Designing an antibody against a Halomonas opioid growth factor receptor-related protein

How does an antibody grip a surface that is both oily and charged? This site on the opioid growth factor receptor-related protein from Halomonas is mostly helical, and it mixes leucines, isoleucine and methionine with arginines, histidines and serines. Covering the nonpolar groups is generally favorable, but stripping water from their polar neighbors is costly unless the binder supplies new partners.

The target sequence is: AFANDESLRMNHRHSLDVMLAFFGLMREEHHVQALPTLNMREHIWLKRGGHNHLRISRIIRSLHLCHQPALATAFQQAVIEIGTQQGVVSEQSVGYWRAVRLTAWHEARQ

The starting antibody Fv is: VH: QVQLVESGGGVVQPGRSLRLSCAASGFTFSSYAMHWVRQAPGKGLEWVALIAHDGSFKYYADSVKGRFTISRDNSKNTVYLQVNTLRAEDTALYYCARDLESEGGIPYFNLDYWGQGTLVTVSS VL: QSVLTQPPSVSAAPGQMVTISCSGSSSLLFFLPVSWYQHLPGTAPKLLIYDNSERPSGIPDRFSGSKSGTSVTLGITGLQTGDEADYYCGTDGDDEDAMVFGGGTKLTVL

H: and L: mark the binder's heavy and light chains, and residues without a prefix belong to the target. Numbering runs sequentially along each chain, without an antibody numbering scheme. Each variant makes several swaps in the template, the best design so far. All structures and binding changes here are computed predictions, not laboratory observations.

Variant 1. Given H:p.Tyr108Pro/H:p.Phe109Pro/L:p.Phe30Ile, the model expects greatly diminished binding. In the template, H:Tyr108 lies against Ser57 and Arg61, and H:Phe109 against Leu54 and Arg58, while L:Phe30 only grazes Asn11 and Ser15. The variant cannot be placed reliably on the target. Consecutive prolines remove two aromatic faces and restrict the CDR-H3 backbone, which plausibly spoils both packing and loop shape.

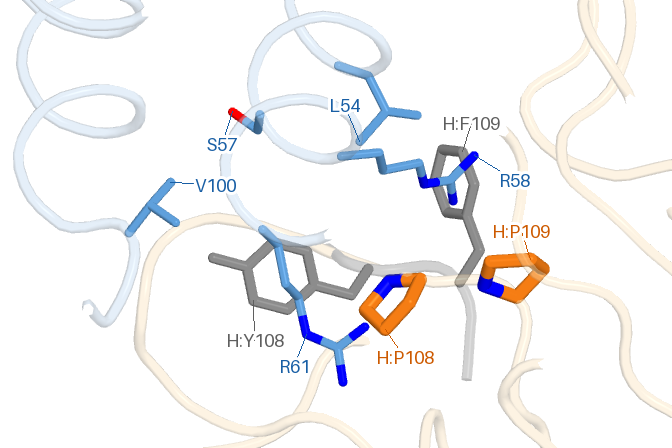
H:p.Tyr108Pro/H:p.Phe109Pro near Leu54, Ser57, Arg58 and Arg61, with old side chains gray, new ones orange and target residues blue. The close-ups each come from a single predicted structure, whose polar contacts are dashed; the text goes by what most predictions agree on, which may be fewer bonds.

Variant 2. Bearing H:p.Tyr59Leu/H:p.Phe109Val/L:p.Asp51Ser, the binder is predicted to bind far less strongly. The template's H:Tyr59 hydrogen bonds to the Gly50 backbone and covers His51 and Leu54, and L:Asp51 forms a salt bridge with Arg61. Leucine lacks the hydroxyl, serine lacks the charge, and valine has less reach than H:Phe109. No dependable complex emerges, so any of these losses could be responsible.

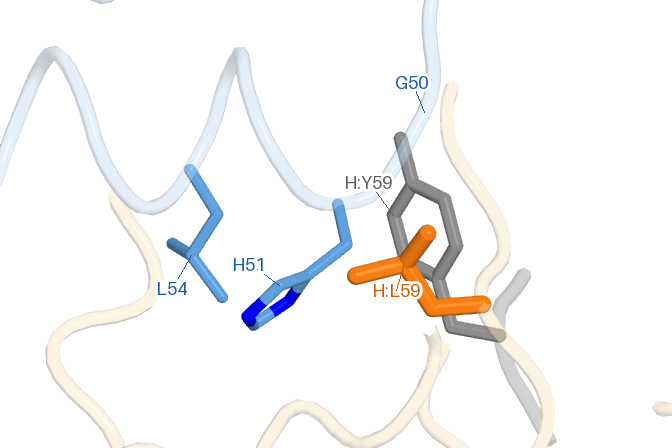
H:p.Tyr59Leu beside Gly50, His51 and Leu54.

Variant 3. Benchmarked against the template, H:p.Phe109Pro/L:p.Phe30Leu/L:p.Glu54Lys ranks far lower for predicted binding. It removes the ring over Leu54 and Arg58, trims the peripheral L:Phe30 and reverses a charge next to His106. Its binding geometry is uncertain. Every variant so far replaces H:Phe109, which suggests that this ring matters, though other swaps always accompany its loss.

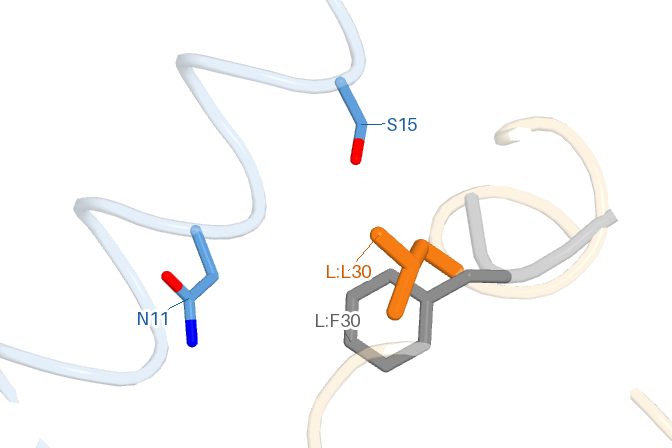
L:p.Phe30Leu beside Asn11 and Ser15.

Variant 4. Given H:p.Ile106Val/L:p.Phe31Leu, predicted binding rises. L:Leu31 keeps the phenylalanine's contacts with Ser15, Leu16, Met19 and Ile59, and its backbone hydrogen bond to Ser62. It gives up Leu63 and exchanges packing against His12 for a backbone hydrogen bond, so a smaller nonpolar side chain may let CDR-L1 settle more comfortably. H:Val106 retains Tyr96 but leaves Ala99 and Val100, the latter now met by H:Tyr108. Either swap could supply the gain, and both enter the new template.

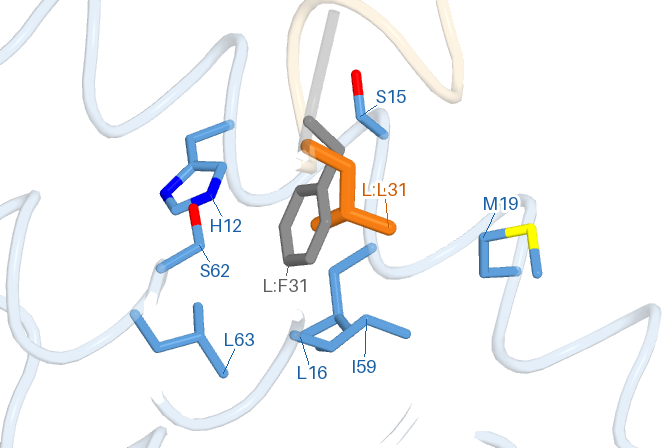
L:p.Phe31Leu among His12, Ser15, Leu16, Met19, Ile59 and Ser62.

Variant 5. H:p.Gly104Trp/L:p.Asp94Glu has a roughly neutral influence on modelled binding. Where glycine merely brushes Tyr96 and Ala99, H:Trp104 rests against both and against Gly95. Meanwhile, L:Glu94 loses the backbone hydrogen bond that L:Asp94 makes to Arg55. The effects may cancel, or both may be small. The template is unchanged.

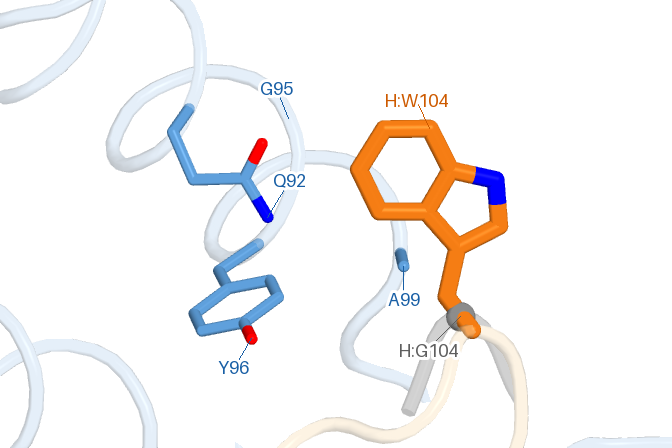
H:p.Gly104Trp near Gln92, Gly95, Tyr96 and Ala99.

Variant 6. Given H:p.Phe57Leu/H:p.Tyr59Phe/L:p.Leu31Glu, the model expects much weaker binding. L:Glu31 hydrogen bonds to His12 but loses the leucine's packing with Ser15, Met19 and Ile59, and a carboxylate is probably expensive to bury beside Leu16. In CDR-H2, H:Leu57 keeps only Tyr96 of the ring's former partners. H:Phe59, lacking a hydroxyl, no longer bonds to the Gly50 backbone. Separate parts of the interface thus suffer together.

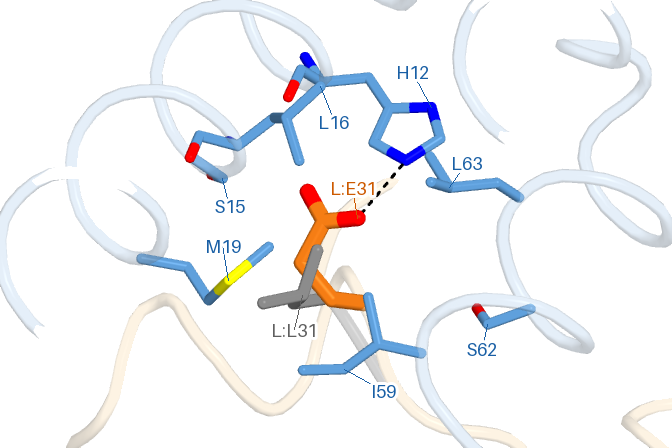
L:p.Leu31Glu among His12, Leu16, Met19, Ile59 and Ser62.

Variant 7. Bearing L:p.Ser26Thr/L:p.Asp92Asn/L:p.Asp95Asn, the binder is expected to hold the target far less strongly. L:Asp92 forms salt bridges with Arg55 and Arg58, whereas the similarly shaped but neutral asparagine hardly engages them. L:Asn95 loses a backbone hydrogen bond to His51, and L:Thr26 stays as marginal as the serine. Lost charge pairing is the likeliest explanation, and new bonds from L:Glu96 and L:Asp97 evidently do not compensate.

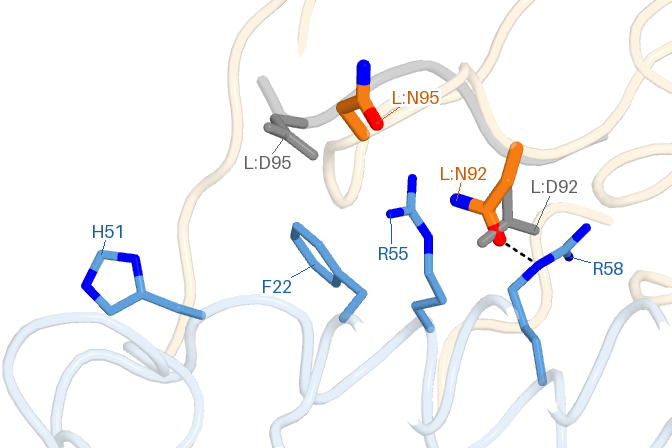
L:p.Asp92Asn/L:p.Asp95Asn near His51, Arg55 and Arg58.

Variant 8. Against the template, H:p.Leu100Arg/L:p.Pro33Glu/L:p.Ala98Pro ranks higher for predicted binding. L:Glu33 preserves the proline's packing with Ser62 and Leu65 while adding a hydrogen bond to Ser62. L:Pro98 turns a glancing contact with Arg58 into a backbone hydrogen bond, perhaps by steadying CDR-L3. H:Arg100 gives up the leucine's contact with Trp105 and finds no lasting partner. The new polar bonds offer a reasonable explanation, though no swap is tested alone. All three are carried forward in the template.

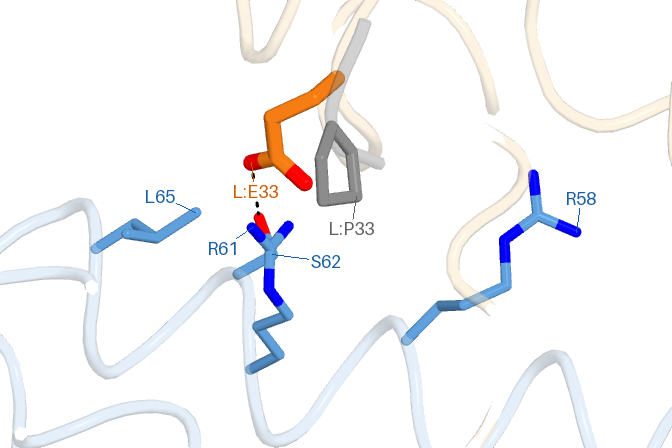
L:p.Pro33Glu beside Arg58, Arg61, Ser62 and Leu65.

Variant 9. With H:p.Ser56Trp/L:p.Leu31Gln, computed binding drops sharply. In the current template, little H:Ser56 hydrogen bonds to Gln92 and Tyr96, an arrangement that bulky tryptophan is unlikely to reproduce. Glutamine brings a polar amide to the leucine's place among Leu16, Met19 and Ile59. Both explanations rest on the template's structure, since the variant has no trustworthy docking position.

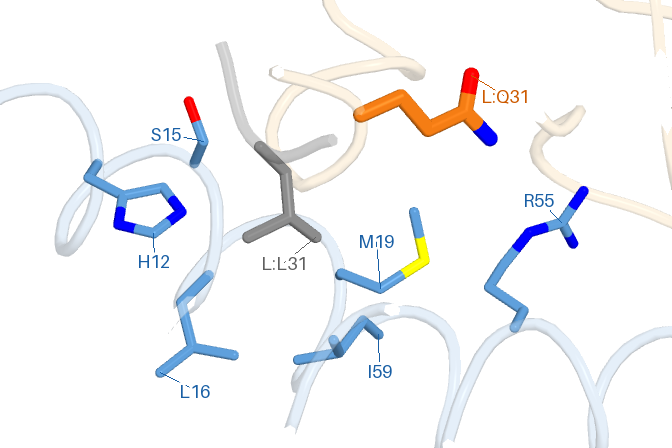
L:p.Leu31Gln overlaid on the template's pose, near His12, Leu16, Met19 and Ile59.

Variant 10. H:p.Phe109Leu/L:p.Leu31Ser strongly disfavors binding in the model. L:Ser31 retains only Met19 and loses the backbone bonds to His12 and Ser62, while H:Leu109 keeps Arg58 but loses Leu54. The binder shifts, with H:Val106 leaving Tyr96 for Arg61. Shrinking both nonpolar side chains seems to remove support that holds the antibody in position.

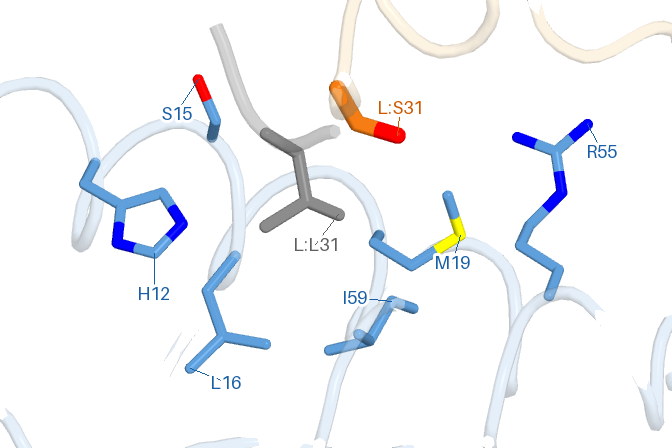
L:p.Leu31Ser among His12, Ser15, Leu16, Met19 and Ile59.

Variant 11. Given H:p.Leu50Gln/H:p.Phe57Tyr/L:p.Ser26Ala, the model expects diminished binding. H:Tyr57 keeps Tyr96, reaches Gln92 and gains hydrogen bonds to Ser90 and Ser93, but abandons Leu54. H:Gln50 puts a polar group at the edge of that same leucine, and neither serine nor alanine at L:26 makes steady contact. Bonds to serines that water could already satisfy may not repay poorer nonpolar cover for Leu54.

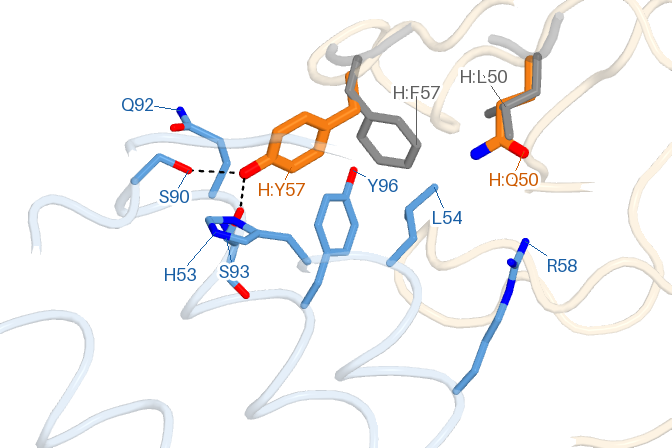
H:p.Phe57Tyr/H:p.Leu50Gln near Leu54, Arg58, Ser90, Ser93 and Tyr96.

Variant 12. Bearing H:p.Asp112Ala/L:p.Leu31Phe, the binder is predicted to bind much less strongly. The restored phenylalanine still meets Leu16, Met19 and Ile59, but the backbone bonds to His12 and Ser62 disappear. H:Ala112 gains contact with Trp105, where the aspartate has no stable target partner. However, H:Arg100 now lies close to the like-charged Arg61. A poorer CDR-L1 fit and electrostatic repulsion could both contribute.

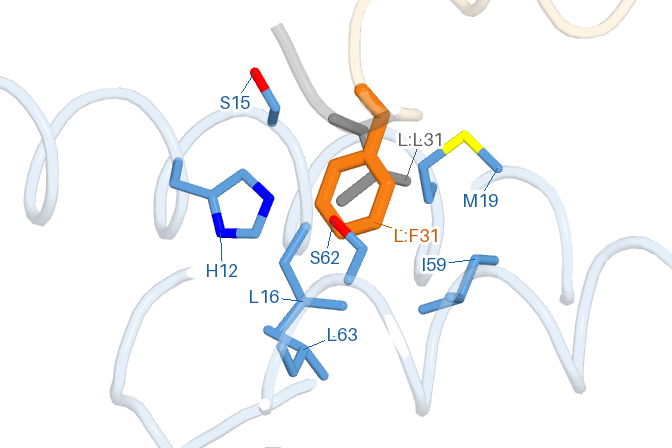
L:p.Leu31Phe among His12, Leu16, Met19, Ile59 and Ser62.

Variant 13. Compared with the template, H:p.Leu50Pro/L:p.Pro98Gly ranks lower for computed binding. Flexible L:Gly98 loses the proline's backbone bond to Arg58, and H:Pro50 loses a faint contact with Leu54. The changes spread further, as H:Tyr59 releases Gly50 and H:Phe109 leaves Leu54. Altered backbone preferences may be displacing these neighbors, at a cost that new contacts from H:Val106 and H:Pro107 fail to cover.

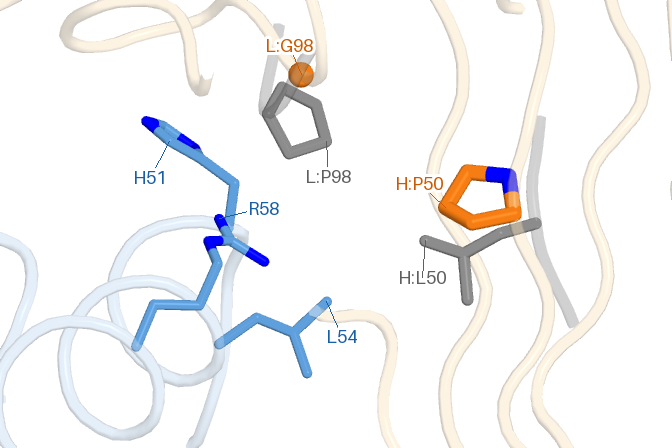
L:p.Pro98Gly/H:p.Leu50Pro near His51, Leu54 and Arg58.

Variant 14. Given H:p.Tyr59Lys/L:p.Leu28Arg/L:p.Asp94Ser, predicted binding falls steeply. The swaps remove the tyrosine spanning Gly50, His51 and Leu54, the leucine against Met19, and an acid on the fringe of Arg55. Each also makes the binder more positive, which probably suits this arginine-rich site poorly. The model settles on no convincing complex, so the new contacts are unknown.

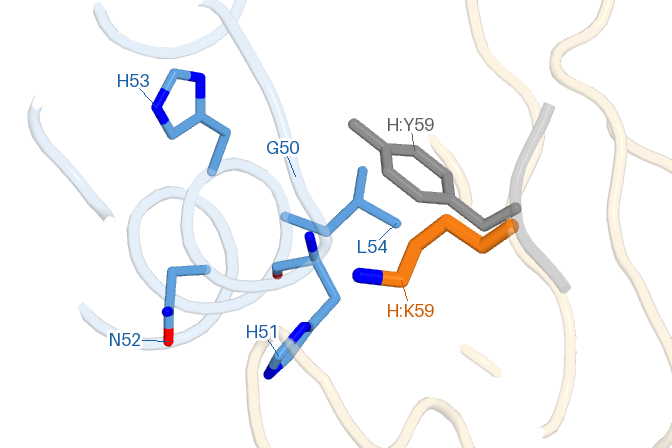
H:p.Tyr59Lys overlaid on the template's pose, near Gly50, His51 and Leu54.

Variant 15. H:p.Phe57His/H:p.Tyr108Ile has an approximately neutral influence on predicted binding. H:His57 trades Leu54 and Tyr96 for Gln92, and H:Ile108 keeps Arg61 while losing Ser57 and Arg58. Elsewhere, H:Pro107 regains Tyr96 and the L:Glu96 backbone bonds to His51, but hydrogen bonds to Gln92 and Gly50 vanish. The contacts do not readily explain why so much change is tolerated. The template stays.

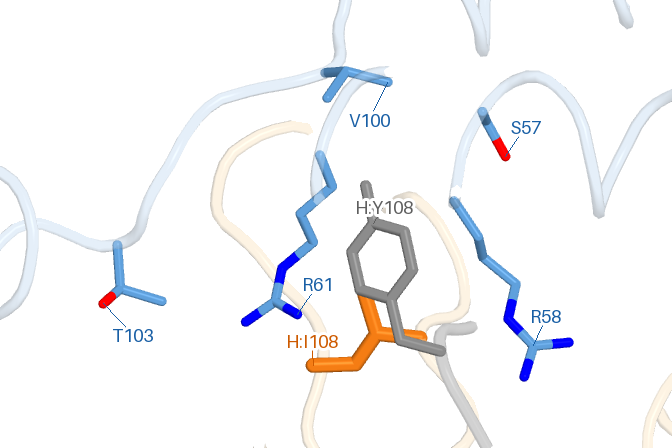
H:p.Tyr108Ile beside Ser57, Arg58 and Arg61.

The best design overall is variant 8, which combines H:p.Ile106Val/L:p.Phe31Leu with H:p.Leu100Arg/L:p.Pro33Glu/L:p.Ala98Pro. It ranks far above the starting antibody for predicted binding, and its interface is modelled with confidence.

Its sequence is: VH: QVQLVESGGGVVQPGRSLRLSCAASGFTFSSYAMHWVRQAPGKGLEWVALIAHDGSFKYYADSVKGRFTISRDNSKNTVYLQVNTLRAEDTALYYCARDRESEGGVPYFNLDYWGQGTLVTVSS VL: QSVLTQPPSVSAAPGQMVTISCSGSSSLLFLLEVSWYQHLPGTAPKLLIYDNSERPSGIPDRFSGSKSGTSVTLGITGLQTGDEADYYCGTDGDDEDPMVFGGGTKLTVL

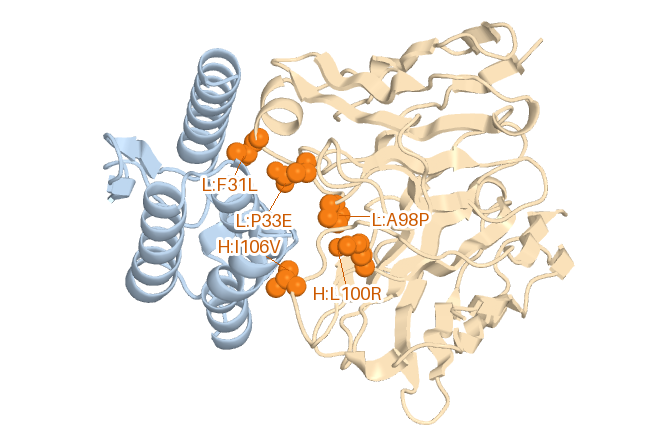
The final complex, with the target pale blue, the binder pale orange and side chains that differ from the start as orange spheres.

What does this target want from a binder? Since the swaps always come in groups, preferences at single positions remain inferences. The predictions favor a medium-sized nonpolar side chain at L:31, where leucine fits against Leu16, Met19 and Ile59 while its backbone bonds to His12 and Ser62. Around Leu54 they favor aromatic cover, with H:Phe109 also reaching Arg58 and H:Tyr59 reaching Gly50 and His51. H:57 and H:108 appear more forgiving, accepting histidine and isoleucine together.

For the polar surface, the predictions favor acids facing the arginines: L:Asp92 for Arg55 and Arg58, and L:Asp51 for Arg61. Hydrogen bonds from L:Glu33, the small H:Ser56 and the L:Pro98 backbone complete the fit. They argue against polar residues at L:31, smaller side chains or proline at H:109, neutralizing the salt-bridging acids, and placing positive charge close to the target's arginines.